Antibody replacements at the CheY interface

The target is the chemotaxis protein CheY from Thalassospira: MVSIIDDDESVRSATASLLRSLGYNVRTFSEARSFLDHPERDDTTCIITDIQMPSMTGLELQQVLLAEHSQIPMIFVTGFPNEQSEKVVRRNGAKGFFAKPFQAQELIDCLEDILSRSD

The starting antibody Fv, numbered sequentially along its heavy (H:) and light (L:) chains, is: VH: EVQLVESGGGLVKPGGSLRLSCAASGFTFSDSWMNWVRQAPGKGLEWVGRIDIKSEGSPTDYAAPVKGRFTISRDDSKNTLYLQMNSLKSEDTAVYYCTTLQYDPDSGKAQEYWGQGTLVTVSS VL: QSVLTQPPSVSGAPGQRVTISCTGSSSSLGDDYLVYWYQQLPGTAPKLIIYGNNKRASGVPDRFSASKSGPSASLAITGLQAEDEADYYCQSHNWLKPDLSVFGTGTKVTVL

Predicted complex (target, then binder):
């Protein structure tokens, strides 16, 4: 299961459509708390999250999951990319960082690399 | 094992109606996109339509020749996909398949599963 | 037009390479489209061989490969074998506008 967290309905829907077109099972969330509180969240094999979100940011989500010792790989997307934000999320173990609008092939390749390492 | 079994095909007159079923097993039906594809005898493949998952509101998409006449639905409690065909035309004569694309974590690749198909004949 | 054009037939001797073209336009095979390739053996349901432009489906041998460039896609079969004699279809699917999904006209591959 790939979990997509983004408060922009248009981006959330497009990302889900792309991944389902490749055969992935996908859950979508409009906010980070909805993901954290989901009863089946532990079946998630990769998280794709926005950084700038109301209530809980993608960075705050990353910090919560790190405090819980989560090993779930995370990919970040953002409409406001900057070098400092990228350094922070990667220092904390992010597997990918992409500006919106992202190039579909780069996201697909990144996700394939993450999921093929589950051996 | 993933299985898809279509049923409900038969002979129907132009202007008539028919409902096809696709019984699914061996995968999480409620998490899966489902498609209908048809093939007229001796002809190529034609995409008919798709239905998304219930958590996204089960939105549907249709090919232009069938839009307004065909309706795709799903019953997740019965693991069953449906195709309601109304105002049938001779051009709708085909074998109808249900399909689903599934990521296989063992191979790191996707695979697409097809039923055996069910024949619909529209003839006066 | 929402048409993907394929050659009606191609042929090759055992061990040779054949290619099948799939030609559209920016409105049927543009940047927002994914390409799929199907093999249909006589009397059977189609089988997916390529998805996501260039990715081999599970269990498909590496002598099958595909590429997409602009409004065109191509399937290549190397080391051609008698069992490869079949009909082949490309399909395009727009992941942003999902009612834009269409199969190509089909190509019969003959092994000489």
């Amino acid at each position: 299961m790939v979990s997509i967290i983004d408060d922009d309905e248009s981006v959330r829907s497009a990302t889900a459509s792309l991944l389902r077109s490749l055969g992935y099972n996908v859950r979508t969330f409009s906010e980070a708390r909805s993901f954290l509180d989901h009863p089946e969240r532990d079946d998630t094999t990769c998280i794709i999250t926005d950084i700038q979100m109301p209530s809980m940011t993608g960075l705050e989500l990353q910090q919560v999951l790190l405090a819980e010792h989560s090993q779930i790989p995370m990919i970040f997307v953002t409409g406001f990319p900057n070098e400092q934000s990228e350094k922070v999320v990667r220092r904390n173990g992010a597997k990918g960082f992409f500006a919106k609008p992202f190039q579909a092939q780069e996201l697909i390749d990144c996700l394939e690399d993450i999921l093929s390492r589950s051996d | 094992e993933v299985q898809l079994v279509e049923s409900g095909g038969g002979l129907v007159k132009p202007g008539g109606s028919l409902r096809l079923s696709c019984a699914a097993s061996g995968f999480t039906f409620s998490d899966s996109w489902m498609n209908w594809v048809r093939q007229a005898p001796g002809k190529g493949l034609e995409w008919v339509g798709r239905i998304d998952i219930k958590s996204e509101g089960s939105p549907t998409d249709y090919a232009a020749p069938v839009k307004g006449r065909f309706t795709i639905s799903r019953d997740d409690s019965k693991n069953t996909l449906y195709l309601q065909m109304n105002s049938l035309k001779s051009e709708d004569t085909a074998v109808y398949y249900c399909t689903t694309l599934q990521y296989d974590p063992d191979s790191g690749k996707a695979q697409e599963y097809w039923g055996q198909g069910t024949l619909v004949t529209v003839s006066s | 037009q929402s048409v993907l054009t394929q050659p009606p037939s191609v042929s090759g001797a055992p061990g040779q390479r054949v290619t099948i073209s799939c030609t559209g336009s920016s409105s049927s095979l543009g940047d927002d489209y994914l390409v799929y390739w199907y093999q249909q053996l006589p009397g059977t349901a189609p089988k997916l061989i390529i998805y996501g432009n260039n990715k081999r489906a599970s269990g498909v041998p590496d002598r099958f490969s595909a590429s997409k460039s602009g409004p065109s896609a191509s399937l290549a079969i190397t080391g051609l074998q008698a069992e490869d004699e079949a009909d082949y279809y490309c399909q395009s699917h727009n992941w942003l506008k999902p009612d834009l999904s269409v199969f190509g006209t089909g190509t019969k591959v003959t092994v000489l």

All structures and effects on binding here are computed predictions, not measurements.

What do H:Ile53→Val and H:Gly108→His do to the starting design? Together they are predicted to strengthen binding. In CDR-H2, valine rests against target Arg20 just as isoleucine does. In CDR-H3, glycine only grazes target Glu112, whereas histidine lies against Ser116 and Asp119 and hydrogen-bonds to Asp119 and the Leu115 backbone. That added polar reach may help, though the replacements are not tested separately. Both carry forward into the parent sequence, the best design so far.

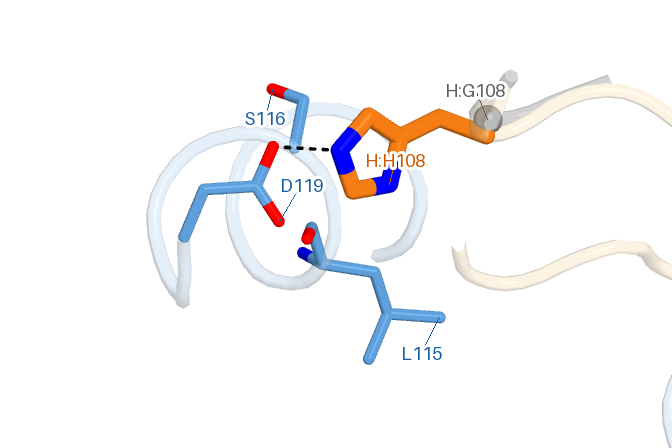
H:Gly108→His beside target Leu115, Ser116 and Asp119, with the old side chain gray, the new one orange and target residues blue. Dashes in these pictures mark polar contacts in a single prediction; only those that persist from model to model count as bonds in the text.

What happens with H:His108→Gly and L:Ser101→Asn? Computed binding stays about level, so the parent sequence stands. Glycine gives up the histidine's contacts, and H:Asp52 loses its salt bridge to target Arg20. Neither residue at L:101, in CDR-L3, steadily touches the target. The contacts do not explain the tie, which casts doubt on crediting histidine alone for the earlier gain.

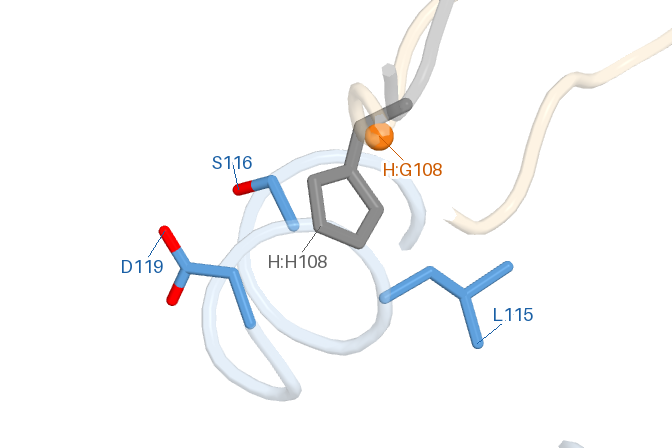
H:His108→Gly near target Leu115, Ser116 and Asp119.

How do H:His108→Trp and H:Ala110→Pro fare in CDR-H3? The pair is predicted to destabilize the complex greatly and is dropped. Tryptophan covers target Glu112, Ser116 and Asp119 without histidine's hydrogen bonds, while proline, like alanine, only brushes Leu22. The H:Asp52 salt bridge also disappears. A bulky ring may suit this polar patch poorly, or proline may distort the loop.

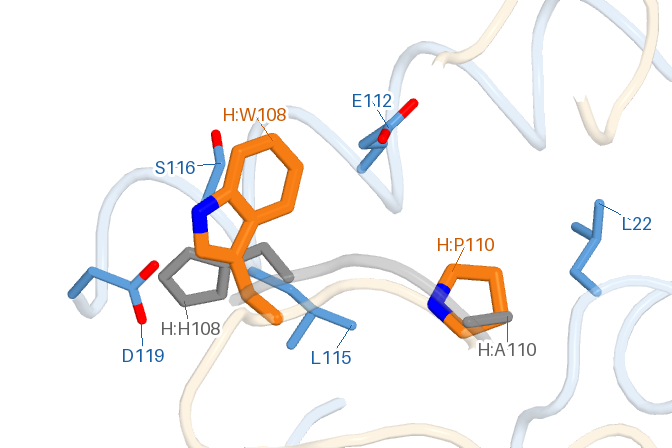
H:His108→Trp and H:Ala110→Pro with target Leu22, Glu112, Leu115, Ser116 and Asp119.

What follows from H:Leu101→Tyr and H:Tyr103→Leu? Computed binding goes down sharply, and neither is kept. In the parent sequence, these CDR-H3 residues cover the end of a target helix and the following loop: H:Leu101 meets Leu22 and Gly23, while H:Tyr103 lies against Gly23 and Tyr24, with a backbone-to-backbone hydrogen bond to Gly23. The new tyrosine only skims Ser21 and Gly23, and the new leucine retains just Tyr24. The exchange seems to spoil a close fit.

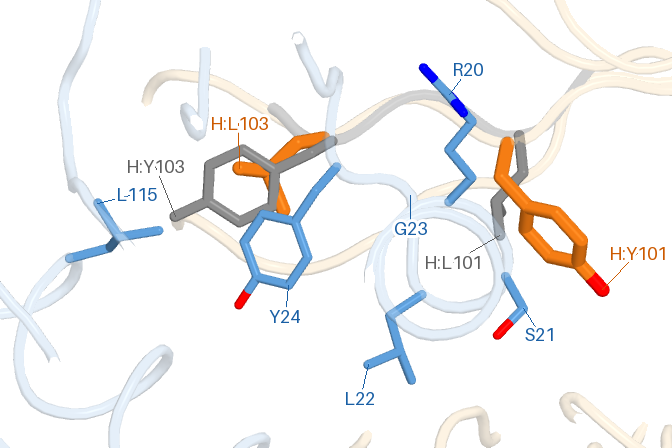
H:Leu101→Tyr and H:Tyr103→Leu beside target residues Arg20 through Tyr24.

What about L:Tyr36→Trp in CDR-L1 with L:Tyr51→Phe in the framework? This variant underperforms in silico and is set aside. Tryptophan leans on target Ser21 and Leu22 but lacks tyrosine's hydrogen bond to the Ser21 backbone; phenylalanine preserves the Leu22 contact. Hydrogen bonds from L:His93 to Ser21 and from the L:Trp95 backbone to Ser17 also vanish. The larger ring may shift the light chain along this helix.

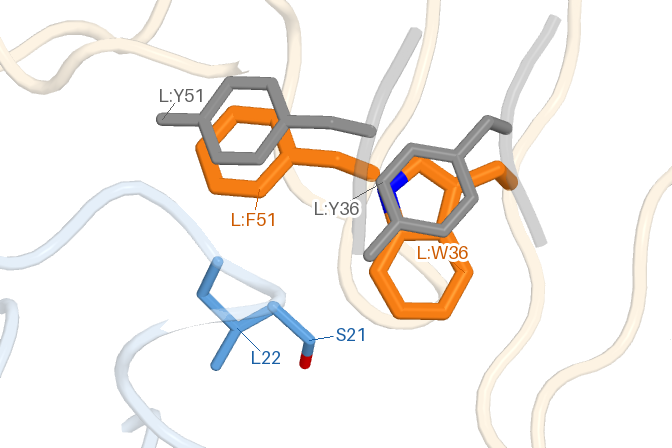
L:Tyr36→Trp and L:Tyr51→Phe next to target Ser21 and Leu22.

Where do H:Asp52→Asn and H:Tyr103→Arg lead? The design comes out ahead in the prediction and becomes the parent sequence. In CDR-H2, neutral asparagine surrenders the salt bridge to target Arg20. Arginine keeps tyrosine's contacts with Gly23 and Tyr24 and trades its backbone bond to Gly23 for hydrogen bonds to Tyr24, Ser116 and the Leu22 backbone, plus a salt bridge to Glu112. L:Tyr51 now bonds to Glu112 too, while L:Lys55 moves from Glu112 to Asp109. Arginine's long, positive side chain plausibly drives the gain by spanning the loop and the acidic helix, though it is not tested alone.

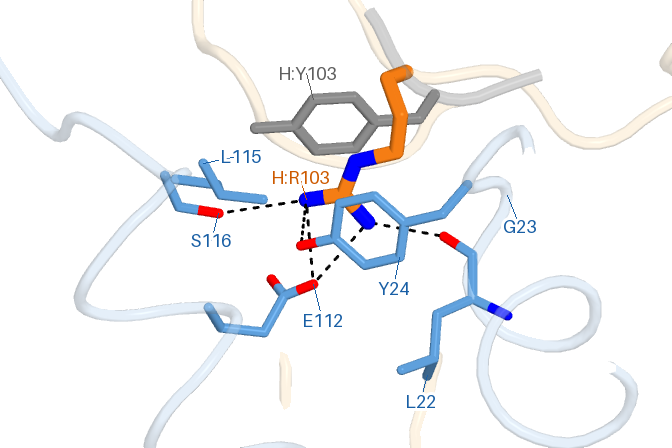
H:Tyr103→Arg among target Leu22, Gly23, Tyr24, Glu112, Leu115 and Ser116.

What is the effect of H:Lys109→Gln and H:Ala110→Trp in CDR-H3? They are predicted to weaken binding severely and are discarded. Glutamine loses lysine's faint touch on target Ser116. Tryptophan reaches much further than alanine, meeting Gly23 and Tyr24 and hydrogen-bonding to Glu112, but H:Arg103 loses its hold on Gly23 and the Leu22 backbone. The ring probably competes for space that arginine already uses.

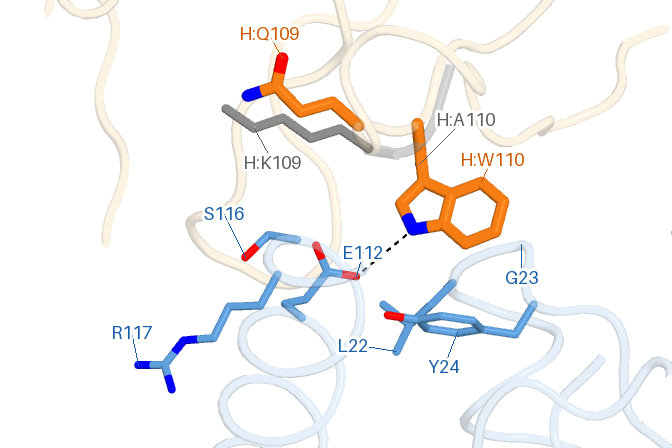
H:Lys109→Gln and H:Ala110→Trp with target Leu22, Gly23, Tyr24, Glu112, Ser116 and Arg117.

How does the complex respond to H:Arg103→Pro and H:Ala110→Arg? It falls far behind in the prediction, leaving the parent sequence in place. Proline makes only slight contact with target Gly23. The new arginine takes over the hydrogen bonds to Tyr24 and the Leu22 backbone, but not the links to Glu112 and Ser116. Arginine's value apparently depends on where it is anchored, though proline may also bend the loop.

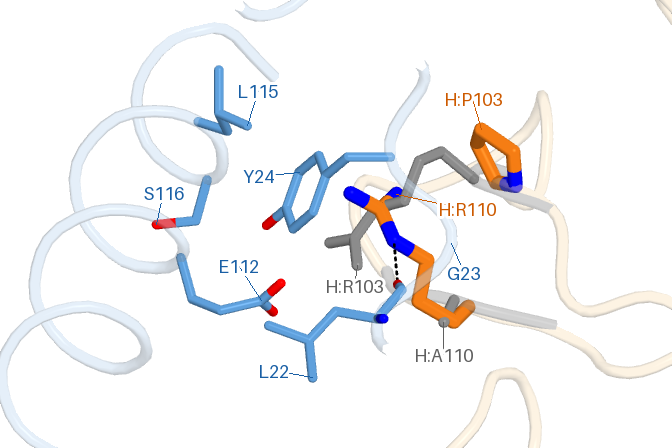
H:Arg103→Pro and H:Ala110→Arg among target Leu22, Gly23, Tyr24, Glu112, Leu115 and Ser116.

What comes of H:Asn52→Trp with L:Trp95→Leu? Computed binding goes down, so both are dropped. At H:52, a marginal contact with target Arg20 gives way to a ring against Ser17. In CDR-L3, L:Trp95 spans the nonpolar Ala14, Leu18 and Ala104 and bonds through its backbone to Ser17, whereas leucine reaches only Leu18. Thinner coverage of that patch is a likely cost, though the added heavy-chain bulk could contribute.

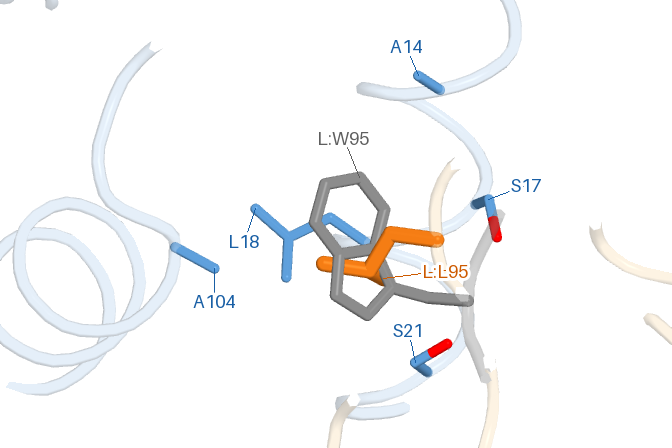
L:Trp95→Leu facing target Ala14, Ser17, Leu18, Ser21 and Ala104.

How do L:His93→Ala and L:Trp95→Phe in CDR-L3 compare with the parent sequence? They come out roughly even in the prediction and are not adopted. Alanine forfeits the hydrogen bond to target Ser21. Phenylalanine loses Ala14 and the Ser17 bond but still bridges Leu18 and Ala104. An aromatic ring across those two residues may be enough.

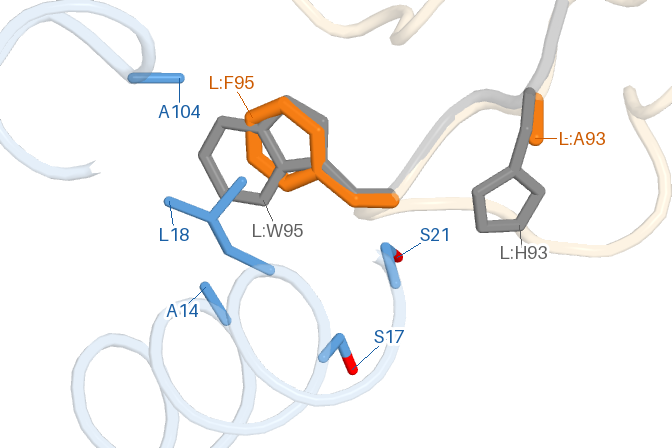
L:His93→Ala and L:Trp95→Phe facing target Ala14, Ser17, Leu18, Ser21 and Ala104.

What do H:His108→Gln and H:Lys109→Thr bring? They are predicted to destabilize the complex and are not kept. Histidine in the current parent sequence touches and hydrogen-bonds to target Ser116, and glutamine does much the same. Threonine loses lysine's fleeting contact there. Further away, L:Tyr51 loosens against Glu112 and L:Lys55 against Asp109. Removing positive charge near this acidic surface may matter, but the local contacts explain little.

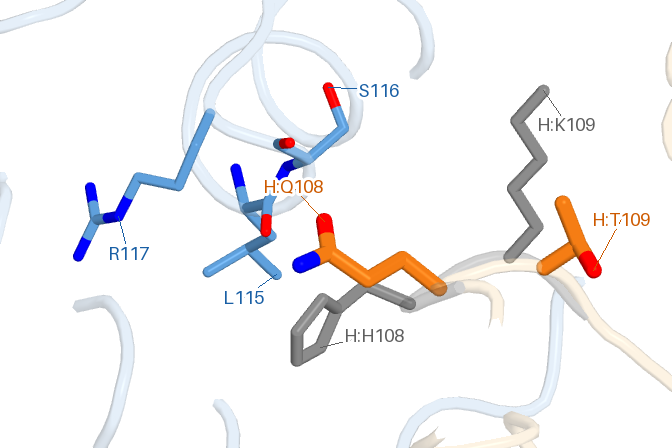
H:His108→Gln and H:Lys109→Thr near target Leu115, Ser116 and Arg117.

What happens when H:Asp31→Tyr accompanies L:Tyr51→Phe? Predicted binding hardly moves, and the parent sequence remains. In CDR-H1, tyrosine keeps aspartate's contact with target Asn25 and adds Met1. Phenylalanine still lies against Leu22 and Glu112 but has no hydroxyl to bond with the latter. That bond looks dispensable, unless the added contact offsets its loss.

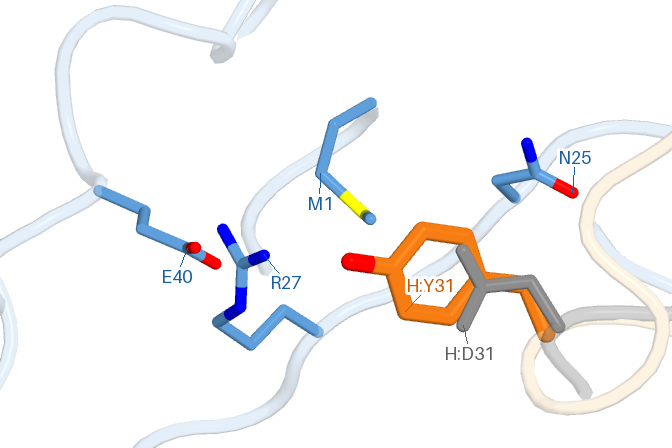
H:Asp31→Tyr near target Met1, Asn25, Arg27 and Glu40.

What results from L:Tyr36→Asn and L:Tyr51→Asn? The variant performs about like the parent sequence in silico and is not carried forward. L:Asn36 has no lasting target contact, but L:Asn51 supplies the hydrogen bond to the target's Ser21 backbone, staying against Leu22 while releasing Glu112. One polar side chain seems able to stand in for another.

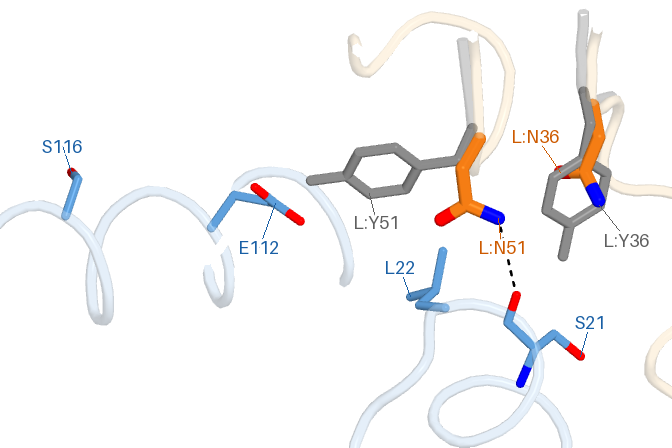
L:Tyr36→Asn and L:Tyr51→Asn with target Ser21, Leu22, Glu112 and Ser116.

How do H:Ser32→Ala in CDR-H1 and H:Ser107→Asp in CDR-H3 turn out? Computed binding is essentially unchanged, so neither is retained. Alanine loses a glancing contact with target Asn25, and aspartate, like serine, only grazes Ser116. Both positions lie at the rim, which probably explains their tolerance.

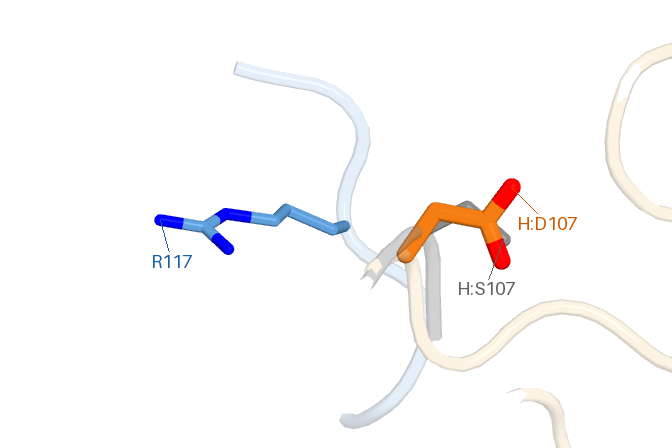
H:Ser107→Asp near target Arg117.

What is the outcome of L:Leu34→Ile and L:Tyr36→Gly in CDR-L1? The prediction is a near tie, and the parent sequence stays. Isoleucine preserves leucine's nonpolar contact with target Leu18. Glycine loses the bond to the Ser21 backbone, while H:Leu101 settles against Ser21 and L:His93 moves its hydrogen bond to Ser17. Neighbors appear to compensate for the missing ring, so that backbone bond seems optional.

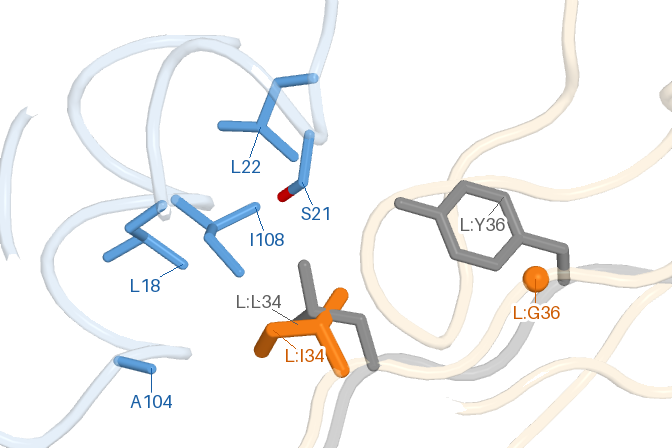
L:Leu34→Ile and L:Tyr36→Gly with target Leu18, Ser21, Leu22, Ala104 and Ile108.

What do H:Leu101→Val and L:Gly52→Ile change? Predicted binding stays much the same, and they are not adopted. Valine keeps leucine's contacts with target Leu22 and Gly23. In CDR-L2, isoleucine turns glycine's faint contacts into firm ones with Gln105 and Ile108, including a backbone hydrogen bond to Gln105. However, L:Leu34 leaves Leu18 and L:Tyr51 leaves Leu22, so gains and losses may cancel.

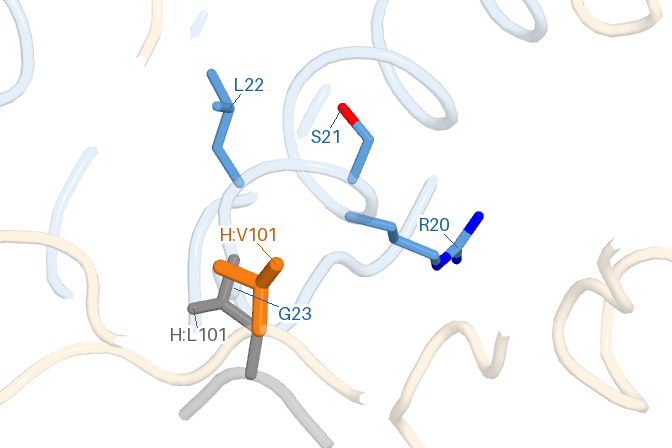
H:Leu101→Val beside target Arg20, Ser21, Leu22 and Gly23.

The best design overall carries H:Asp52→Asn, H:Ile53→Val, H:Tyr103→Arg and H:Gly108→His. It far outperforms the starting design in silico, with a confidently predicted interface: VH: EVQLVESGGGLVKPGGSLRLSCAASGFTFSDSWMNWVRQAPGKGLEWVGRINVKSEGSPTDYAAPVKGRFTISRDDSKNTLYLQMNSLKSEDTAVYYCTTLQRDPDSHKAQEYWGQGTLVTVSS VL: QSVLTQPPSVSGAPGQRVTISCTGSSSSLGDDYLVYWYQQLPGTAPKLIIYGNNKRASGVPDRFSASKSGPSASLAITGLQAEDEADYYCQSHNWLKPDLSVFGTGTKVTVL

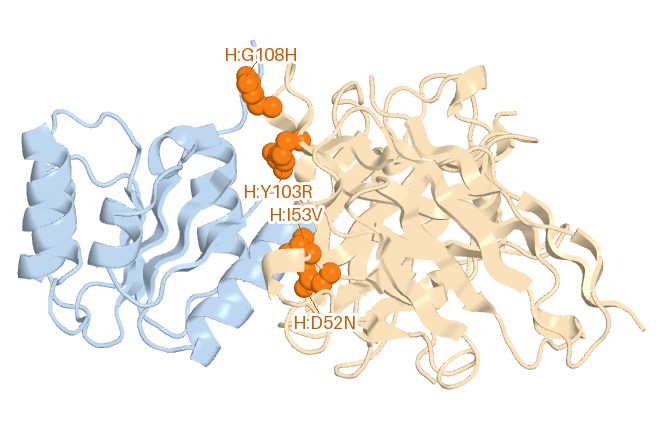
The whole final complex, with the target pale blue, the binder pale orange and side chains that differ from the start as orange spheres.

What does this target want from a binder? The predictions favor arginine at H:103, linking the target's Leu22–Tyr24 stretch to Glu112 and Ser116, with an aliphatic residue at H:101 over Leu22 and Gly23. They favor an aromatic ring at L:95 across Leu18 and Ala104, and leucine or isoleucine at L:34 beside Leu18. The best design also surrounds target Arg20 with H:Trp33, H:Val53 and the acidic H:Glu56, and meets Gln105 and Asp109 with L:Asn53, L:Asn54 and the basic L:Lys55. Histidine suits H:108, although glycine does about as well in one pairing.

Since every trial pairs two replacements, the cautions are inferences. The predictions favor keeping alanine at H:110 and lysine at H:109, and avoiding proline at H:103, tyrosine at H:101, leucine at H:103 or L:95, and tryptophan at H:52, H:108 or L:36. Extra bulk appears especially costly where it crowds H:Arg103.